# Shaping a nanobody against cytidine deaminase

The target was cytidine deaminase, the enzyme that converts cytidine to uridine. Its site combined the N-terminal stretch and adjoining helix with nearby strands and loops. Every structure and outcome here comes from computational prediction, not measurement.

Target sequence: MGKLMSLTDADCEKLLAAAVQASAHAYAPYSRYKVGAALLSADGRIFSGCNVENENIGSGICAERTAVVKAISEGATNFVACAVACATDFRCYPCGLCRQFLSEFGAGLIIIVREENGYSIKTIGELLPKP

Starting nanobody: QVQLQESGGGLVQAGGSLRLSCAASGSDGVILSFGWYRQAPGKEREQVAGIHILGTTNYADSVKGRFTISRDNDTVYLQMNSLKPEDTAVYYCAADIANLGDRFREDRYWGQGTQVTVSS

Predicted complex (target, then binder):
Amino acid sequence: MGKLMSLTDADCEKLLAAAVQASAHAYAPYSRYKVGAALLSADGRIFSGCNVENENIGSGICAERTAVVKAISEGATNFVACAVACATDFRCYPCGLCRQFLSEFGAGLIIIVREENGYSIKTIGELLPKP
Amino acid sequence: QVQLQESGGGLVQAGGSLRLSCAASGSDGVILSFGWYRQAPGKEREQVAGIHILGTTNYADSVKGRFTISRDNDTVYLQMNSLKPEDTAVYYCAADIANLGDRFREDRYWGQGTQVTVSS
Repeated sequence: MGKLMSLTDADCEKLLAAAVQASAHAYAPYSRYKVGAALLSADGRIFSGCNVENENIGSGICAERTAVVKAISEGATNFVACAVACATDFRCYPCGLCRQFLSEFGAGLIIIVREENGYSIKTIGELLPKP
Repeated sequence: QVQLQESGGGLVQAGGSLRLSCAASGSDGVILSFGWYRQAPGKEREQVAGIHILGTTNYADSVKGRFTISRDNDTVYLQMNSLKPEDTAVYYCAADIANLGDRFREDRYWGQGTQVTVSS
């Protein structure tokens, strides 16, 4: 007997909903592309984040990193999953910079994104280029 | 090594109550869910109750309204009220634990079991 499904459909939908709610707060005057993220820590807390753009592109922060820095600042350092949502698209996967940033917390970190019908799950390791 | 230690079993009269506890130790991973299972002589092991990391619970129909599962960090509890002789079984704690090292891995771990005997 083995169970390979650690998060329920309800858990994943809850995280995606939190990511959607967070995206509404995005500061994206330059791209108009609002993204939200919901990060699940090992202790069951959810930390949401949204992208915050800057006129200097290098000074902005993505939704996923916003969620992580919030979590770390609140003392949560062990993560299970991160749901990512954008207002206009399915398969809103983290960008390359965010993938690298997230991988610091484990290549097995689960990334959850909306599909046309439901959601998909991949690990951050699956989303990184191979050497 | 992950260890699950149950306690709280014993002999109780029908209509009585017991509270089972299960403490998980030795894990570097994340406990995504706890479950209580029971196995009566000659029967298959069945899930009695479960609790997931975001707080969702589930119960077998035979115990709904009488048993309550709860969790405090790495310890899970089963409050058993209005006990019946048919609740007599060995009760097992289980935990589903995820490890996120170089890839995602999830395994289920079991306690040794604790006997609950309900006399008529």

Numbering runs sequentially along each chain, without an antibody scheme. Mutations were always in the nanobody, and each mutant was compared with the template, the best design up to that point.

## Mutant 1

The mutations were T to D at position 56 (CDR2), E to I at position 106 and R to E at position 108 (both CDR3). T56 grazed target D11, E106 hydrogen-bonded to the backbone of target M5 and S6, and R108 had no steady partner. The complex was predicted to form far less readily, with no reliable pose. Isoleucine cannot make those side-chain bonds, which may have contributed.

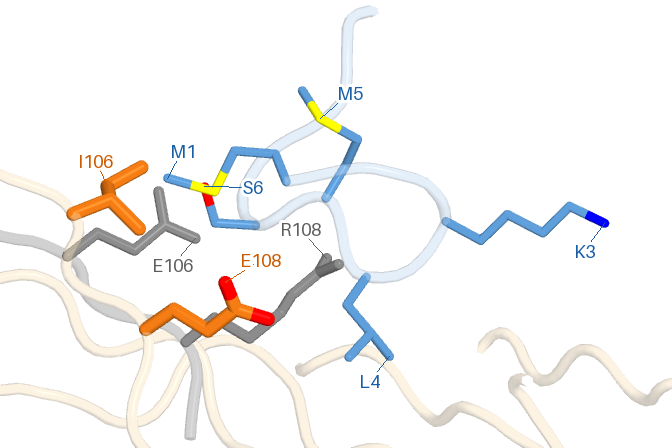
E106I and R108E near target L4, M5 and S6, with old side chains gray, new ones orange and target residues blue. Dashes in these pictures mark polar contacts in a single prediction; the text goes by what most predictions agree on, which may be fewer bonds.

## Mutant 2

This mutant combined L to W at position 54, D to Q at position 96 and D to V at position 102. L54 lay against target D11, L40 and I46, D96 had no lasting contact, and D102 brushed target A107 and G108. The computed verdict was a badly impaired binder that found no convincing placement. Tryptophan may have been too bulky, though it was not tested alone.

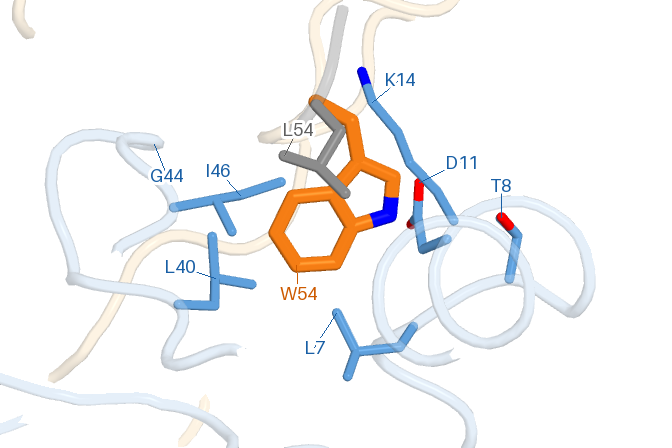
L54W overlaid on the template's pose, near target D11, L40 and I46.

## Mutant 3

Next came T to K at position 56, L to V at position 100 and F to Y at position 104. T56 skimmed target D11, L100 touched target V80 and G108, and F104 rested on target G108 and I110. The models suggested much more avid binding, and this became the template.

V100 added packing with target L109 and a backbone hydrogen bond to target A107, alongside the existing one to G108. Y104 kept the same partners, and K56 only grazed target A10. Nanobody I53, L54 and D96 gained contacts with target L40, K14 and L4, respectively. The shorter valine perhaps let CDR3 settle closer, but the three effects were not separated.

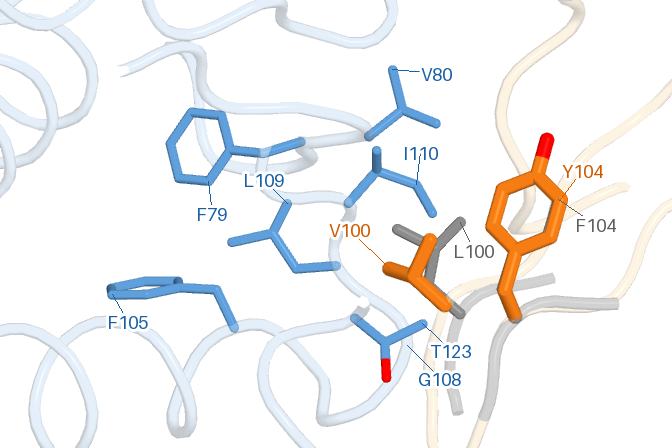
L100V and F104Y near target V80, G108, L109 and I110.

## Mutant 4

Here the mutations were L to G at position 54 and V to R at position 100. L54 covered target D11, K14, L40 and I46, while V100 sat against target V80, G108 and L109. Predicted affinity fell sharply, and no pose was dependable. Removing one greasy side chain and putting a charge in place of another probably undermined both patches.

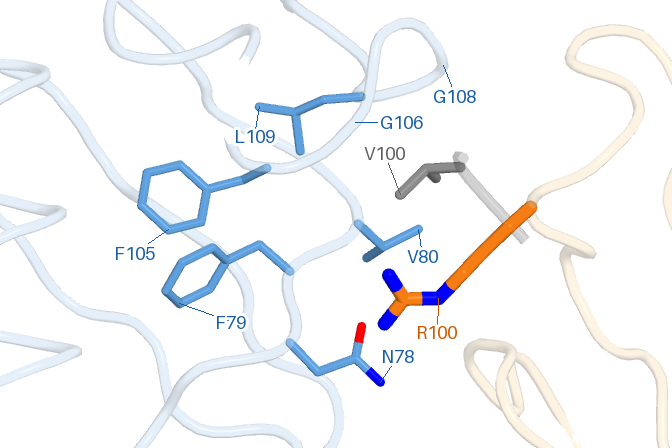
V100R overlaid on the template's pose, near target V80, G108 and L109.

## Mutant 5

D to T at position 28 (CDR1) accompanied R to G at position 103. D28 made a hydrogen bond, involving backbone, with target N78, and R103 barely reached target G108. The complex was expected to form much less readily and had no clear geometry. Such sparse contacts explain little; glycine may have loosened CDR3.

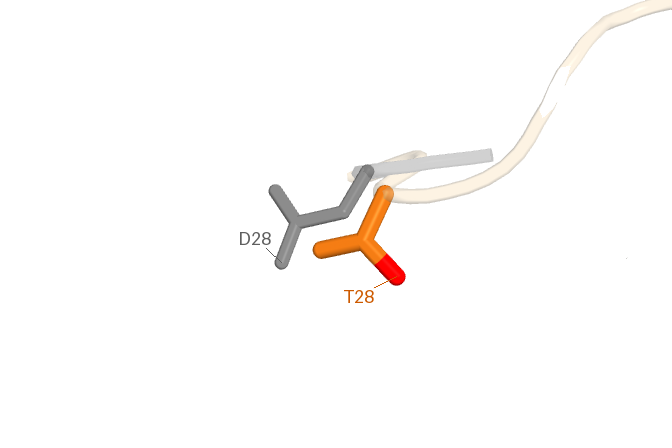
D28T overlaid on the template's pose, with no target residue close enough to draw.

## Mutant 6

The sole mutation was V to S at position 100, where valine nestled against target V80, G108 and L109. The prediction was a severely impaired binder with no trustworthy pose. Serine could still offer the same backbone hydrogen bonds, so the nonpolar side chain itself seems to have mattered.

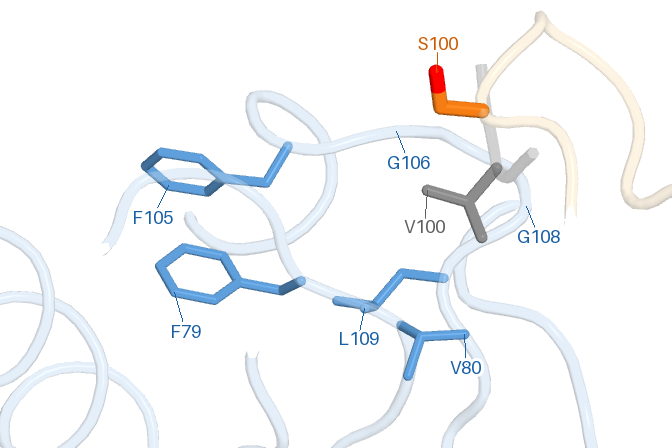
V100S overlaid on the template's pose, near target V80, G108 and L109.

## Mutant 7

This mutant carried D to I at position 28, G to Q at position 101 and Y to F at position 104. D28 bonded to target N78, G101 paired backbones with target A107, and Y104 lay on target G108 and I110. Modelled binding was far less avid, with no settled pose. Phenylalanine had worked in the starting pose, making the other two mutations likelier suspects.

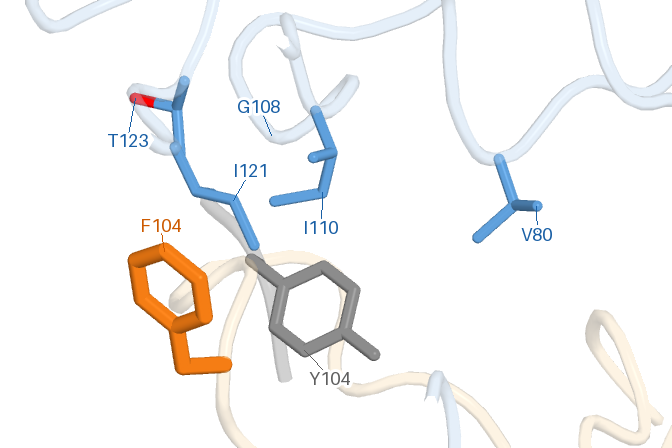
Y104F overlaid on the template's pose, near target G108 and I110.

## Mutant 8

CDR1 received V to L at position 30 and L to H at position 32. V30 touched target A42 and V80, and L32 touched target S6, L7 and V80. The pair was predicted to lower affinity greatly, leaving the placement uncertain. Extra bulk or added polarity could have spoiled the fit around target V80.

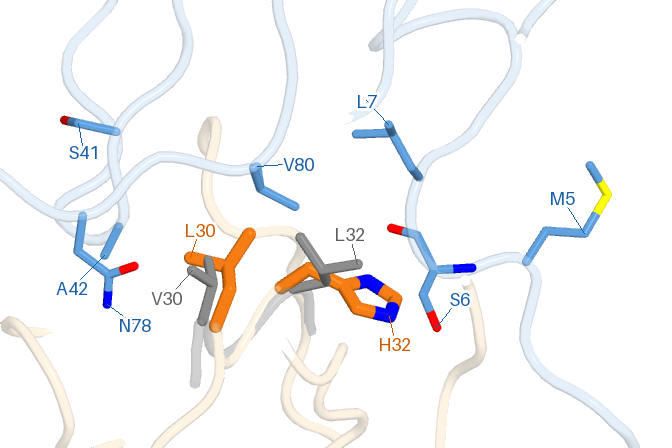
V30L and L32H overlaid on the template's pose, near target L7, A42 and V80.

## Mutant 9

D to E at position 28 was paired with D to N at position 102. D28 hydrogen-bonded to target N78, and D102 skirted target A107 and G108. The computed complex formed far less readily and lacked a credible pose. The contacts do not explain so large a response to such conservative mutations.

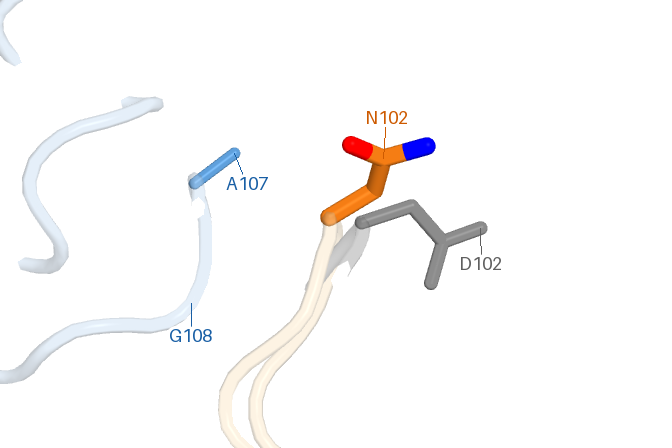
D102N overlaid on the template's pose, near target A107 and G108.

## Mutant 10

The mutation was N to D at position 99, a CDR3 residue without a steady target contact. The predicted verdict was an improved binder, which became the template. D99 had no stable partner either, while nanobody I53 gained target A42 and nanobody L54 lost target K14. Any benefit was probably indirect, through loop shape or charge.

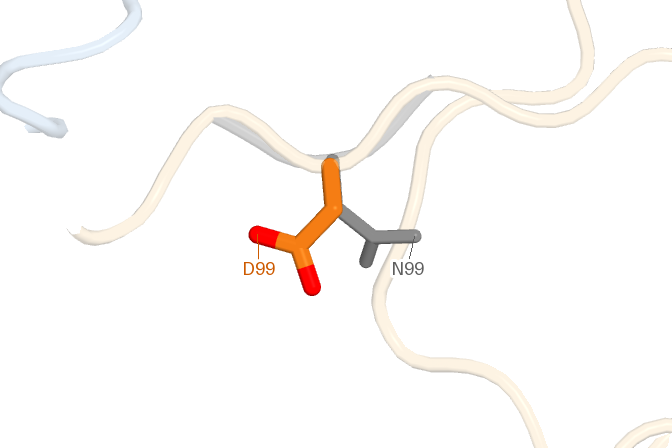
N99D, with no target residue close enough to draw.

## Mutant 11

G to L at position 101 replaced the glycine whose backbone bonded to target A107. Binding was expected to be much less avid, and no reliable pose emerged. As with glutamine earlier, a side chain may have crowded this close approach or disfavored a turn that glycine adopts easily.

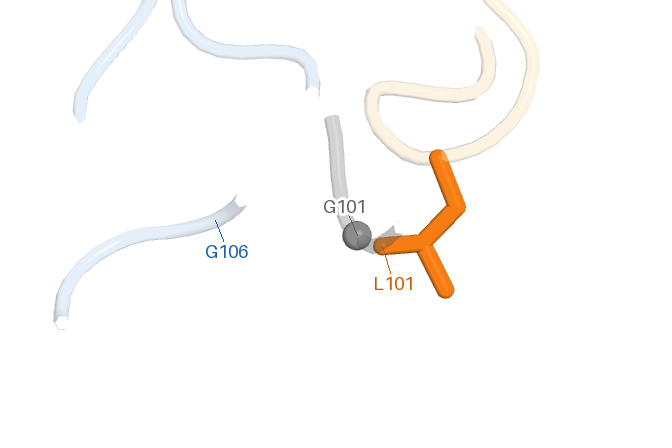
G101L near target G106.

## Mutant 12

CDR3 took V to L at position 100, D to P at position 102 and R to E at position 105. V100 contacted target V80, G108 and L109, D102 grazed target A107 and G108, and R105 had no regular partner. Computed affinity dropped steeply, with no convincing pose. Leucine had been accommodated originally, so proline's rigidity or the charge reversal may have added to the damage.

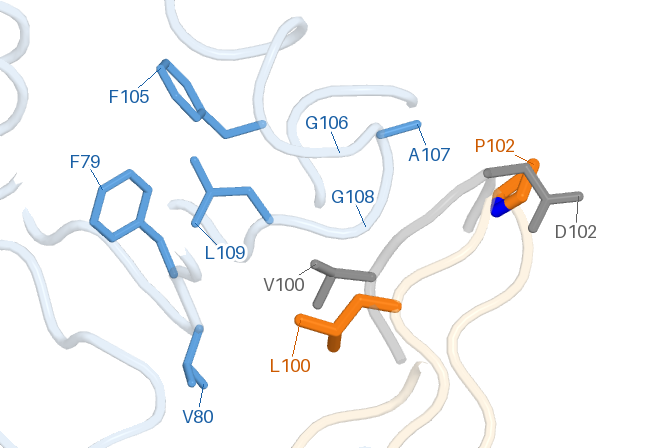
V100L and D102P near target V80, A107, G108 and L109.

## Mutant 13

E to R at position 106 altered a residue that lay along target L4, M5 and S6 and hydrogen-bonded to S6. The complex was predicted to form much less readily, without a defined pose. Neither arginine nor the earlier isoleucine can accept hydrogen bonds as a carboxylate does, which plausibly explains both results.

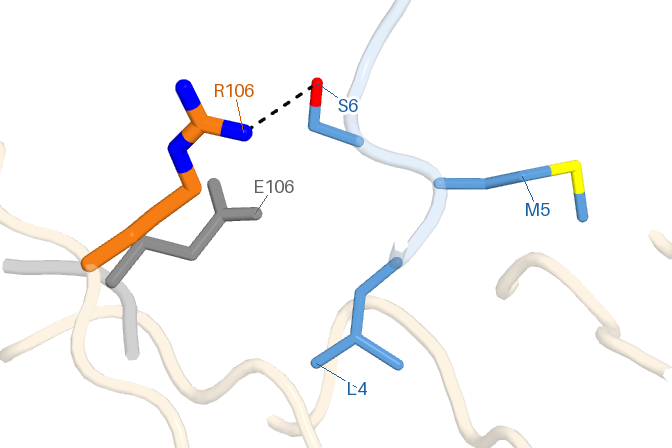
E106R near target L4, M5 and S6.

## Mutant 14

The mutation was D to Y at position 107, where aspartate only brushed target L4. The modelled verdict was a greatly impaired binder. Y107 found no lasting partner, nanobody D96 lost its hydrogen bond to target S6, and nanobody E106 lost contact with target L4. The aspartate may have helped position these neighbors.

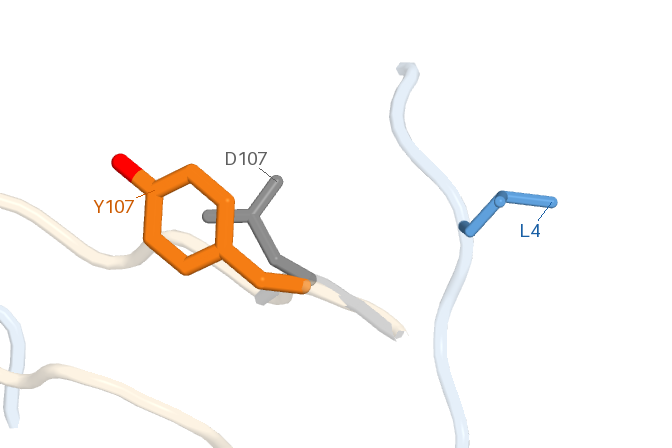
D107Y near target L4.

## Mutant 15

This mutant joined I to R at position 53, A to L at position 98 and G to F at position 101. I53 touched target A42 and G44, A98 grazed target V80, and G101 bonded to target A107. Predicted binding was far less avid, with no dependable placement. Losing the glycine might alone have sufficed, judging from mutant 11.

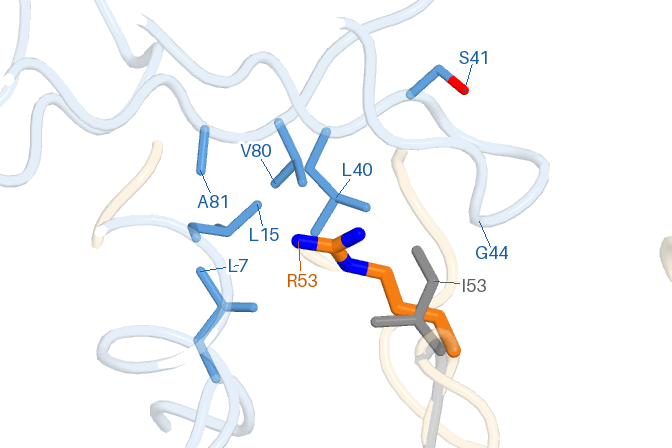
I53R overlaid on the template's pose, near target L40, G44 and V80.

## Mutant 16

S to F at position 33 came with K to T at position 56, restoring the original threonine. S33 skimmed target S6, and K56 had no steady contact. The pair was predicted to enhance affinity and was carried forward. Neither new residue engaged the target any further, but nanobody H52 and L54 gained target T8 and K14, respectively, while nanobody I53 lost target A42. CDR2 may have shifted, though the responsible mutation is unknown.

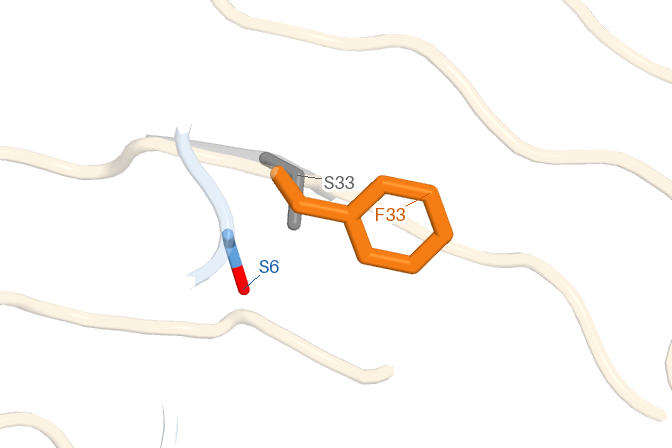
S33F near target S6.

## Mutant 17

The mutations were L to T at position 32, I to S at position 53 and D to Y at position 96. L32 touched target S6, L7 and V80, I53 touched target L40 and G44, and D96 lay against target L4 and hydrogen-bonded to target S6. The modelled complex formed far less readily and had no clear pose. Lost nonpolar packing and the missing carboxylate could both have contributed.

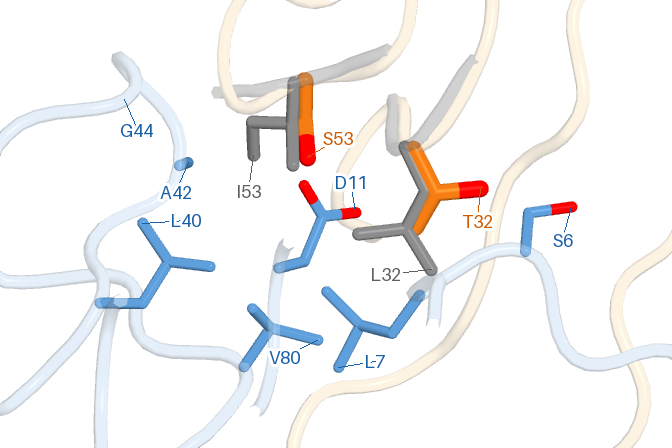
I53S and L32T overlaid on the template's pose, near target L7, L40, G44 and V80.

## Mutant 18

D to E at position 102 lengthened a side chain that grazed target A107 and G108. The prediction was a roughly equivalent binder, so the template stayed. E102 made the same glancing contacts, suggesting room for a longer acid at this edge.

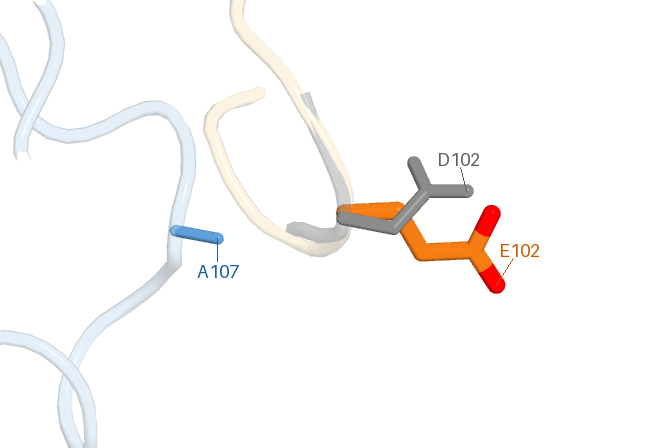
D102E near target A107.

## What the target wants

The best design was mutant 16, predicted to bind far better than the start and with a confidently modelled interface. It retained L100V, F104Y, N99D and S33F.

Final nanobody: QVQLQESGGGLVQAGGSLRLSCAASGSDGVILFFGWYRQAPGKEREQVAGIHILGTTNYADSVKGRFTISRDNDTVYLQMNSLKPEDTAVYYCAADIADVGDRYREDRYWGQGTQVTVSS

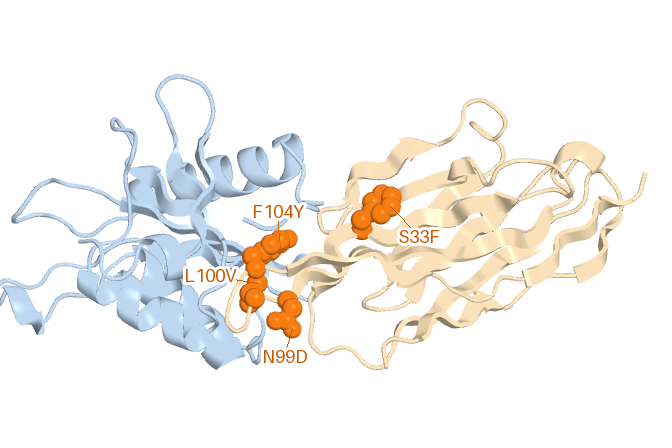
The final complex, with the target pale blue, the nanobody pale orange and side chains differing from the start as orange spheres.

The predictions favored nonpolar nanobody residues around target V80, namely V30, L32 and especially a compact V100, with I53 and L54 covering the patch around target L40. They favored V100 and G101 pairing backbones with target A107 and G108, and an aromatic residue at position 104 over target I110. The target's N-terminal stretch was best met by the acids D96 and E106, both hydrogen-bonding to target S6, with D107 kept nearby.

The models argued against polar residues at nanobody position 100, bulky ones at 101 or 107, and a positive charge at 106. Evidence for positions 30, 32, 53, 54, 96 and 104 was weaker, since they changed only in combination.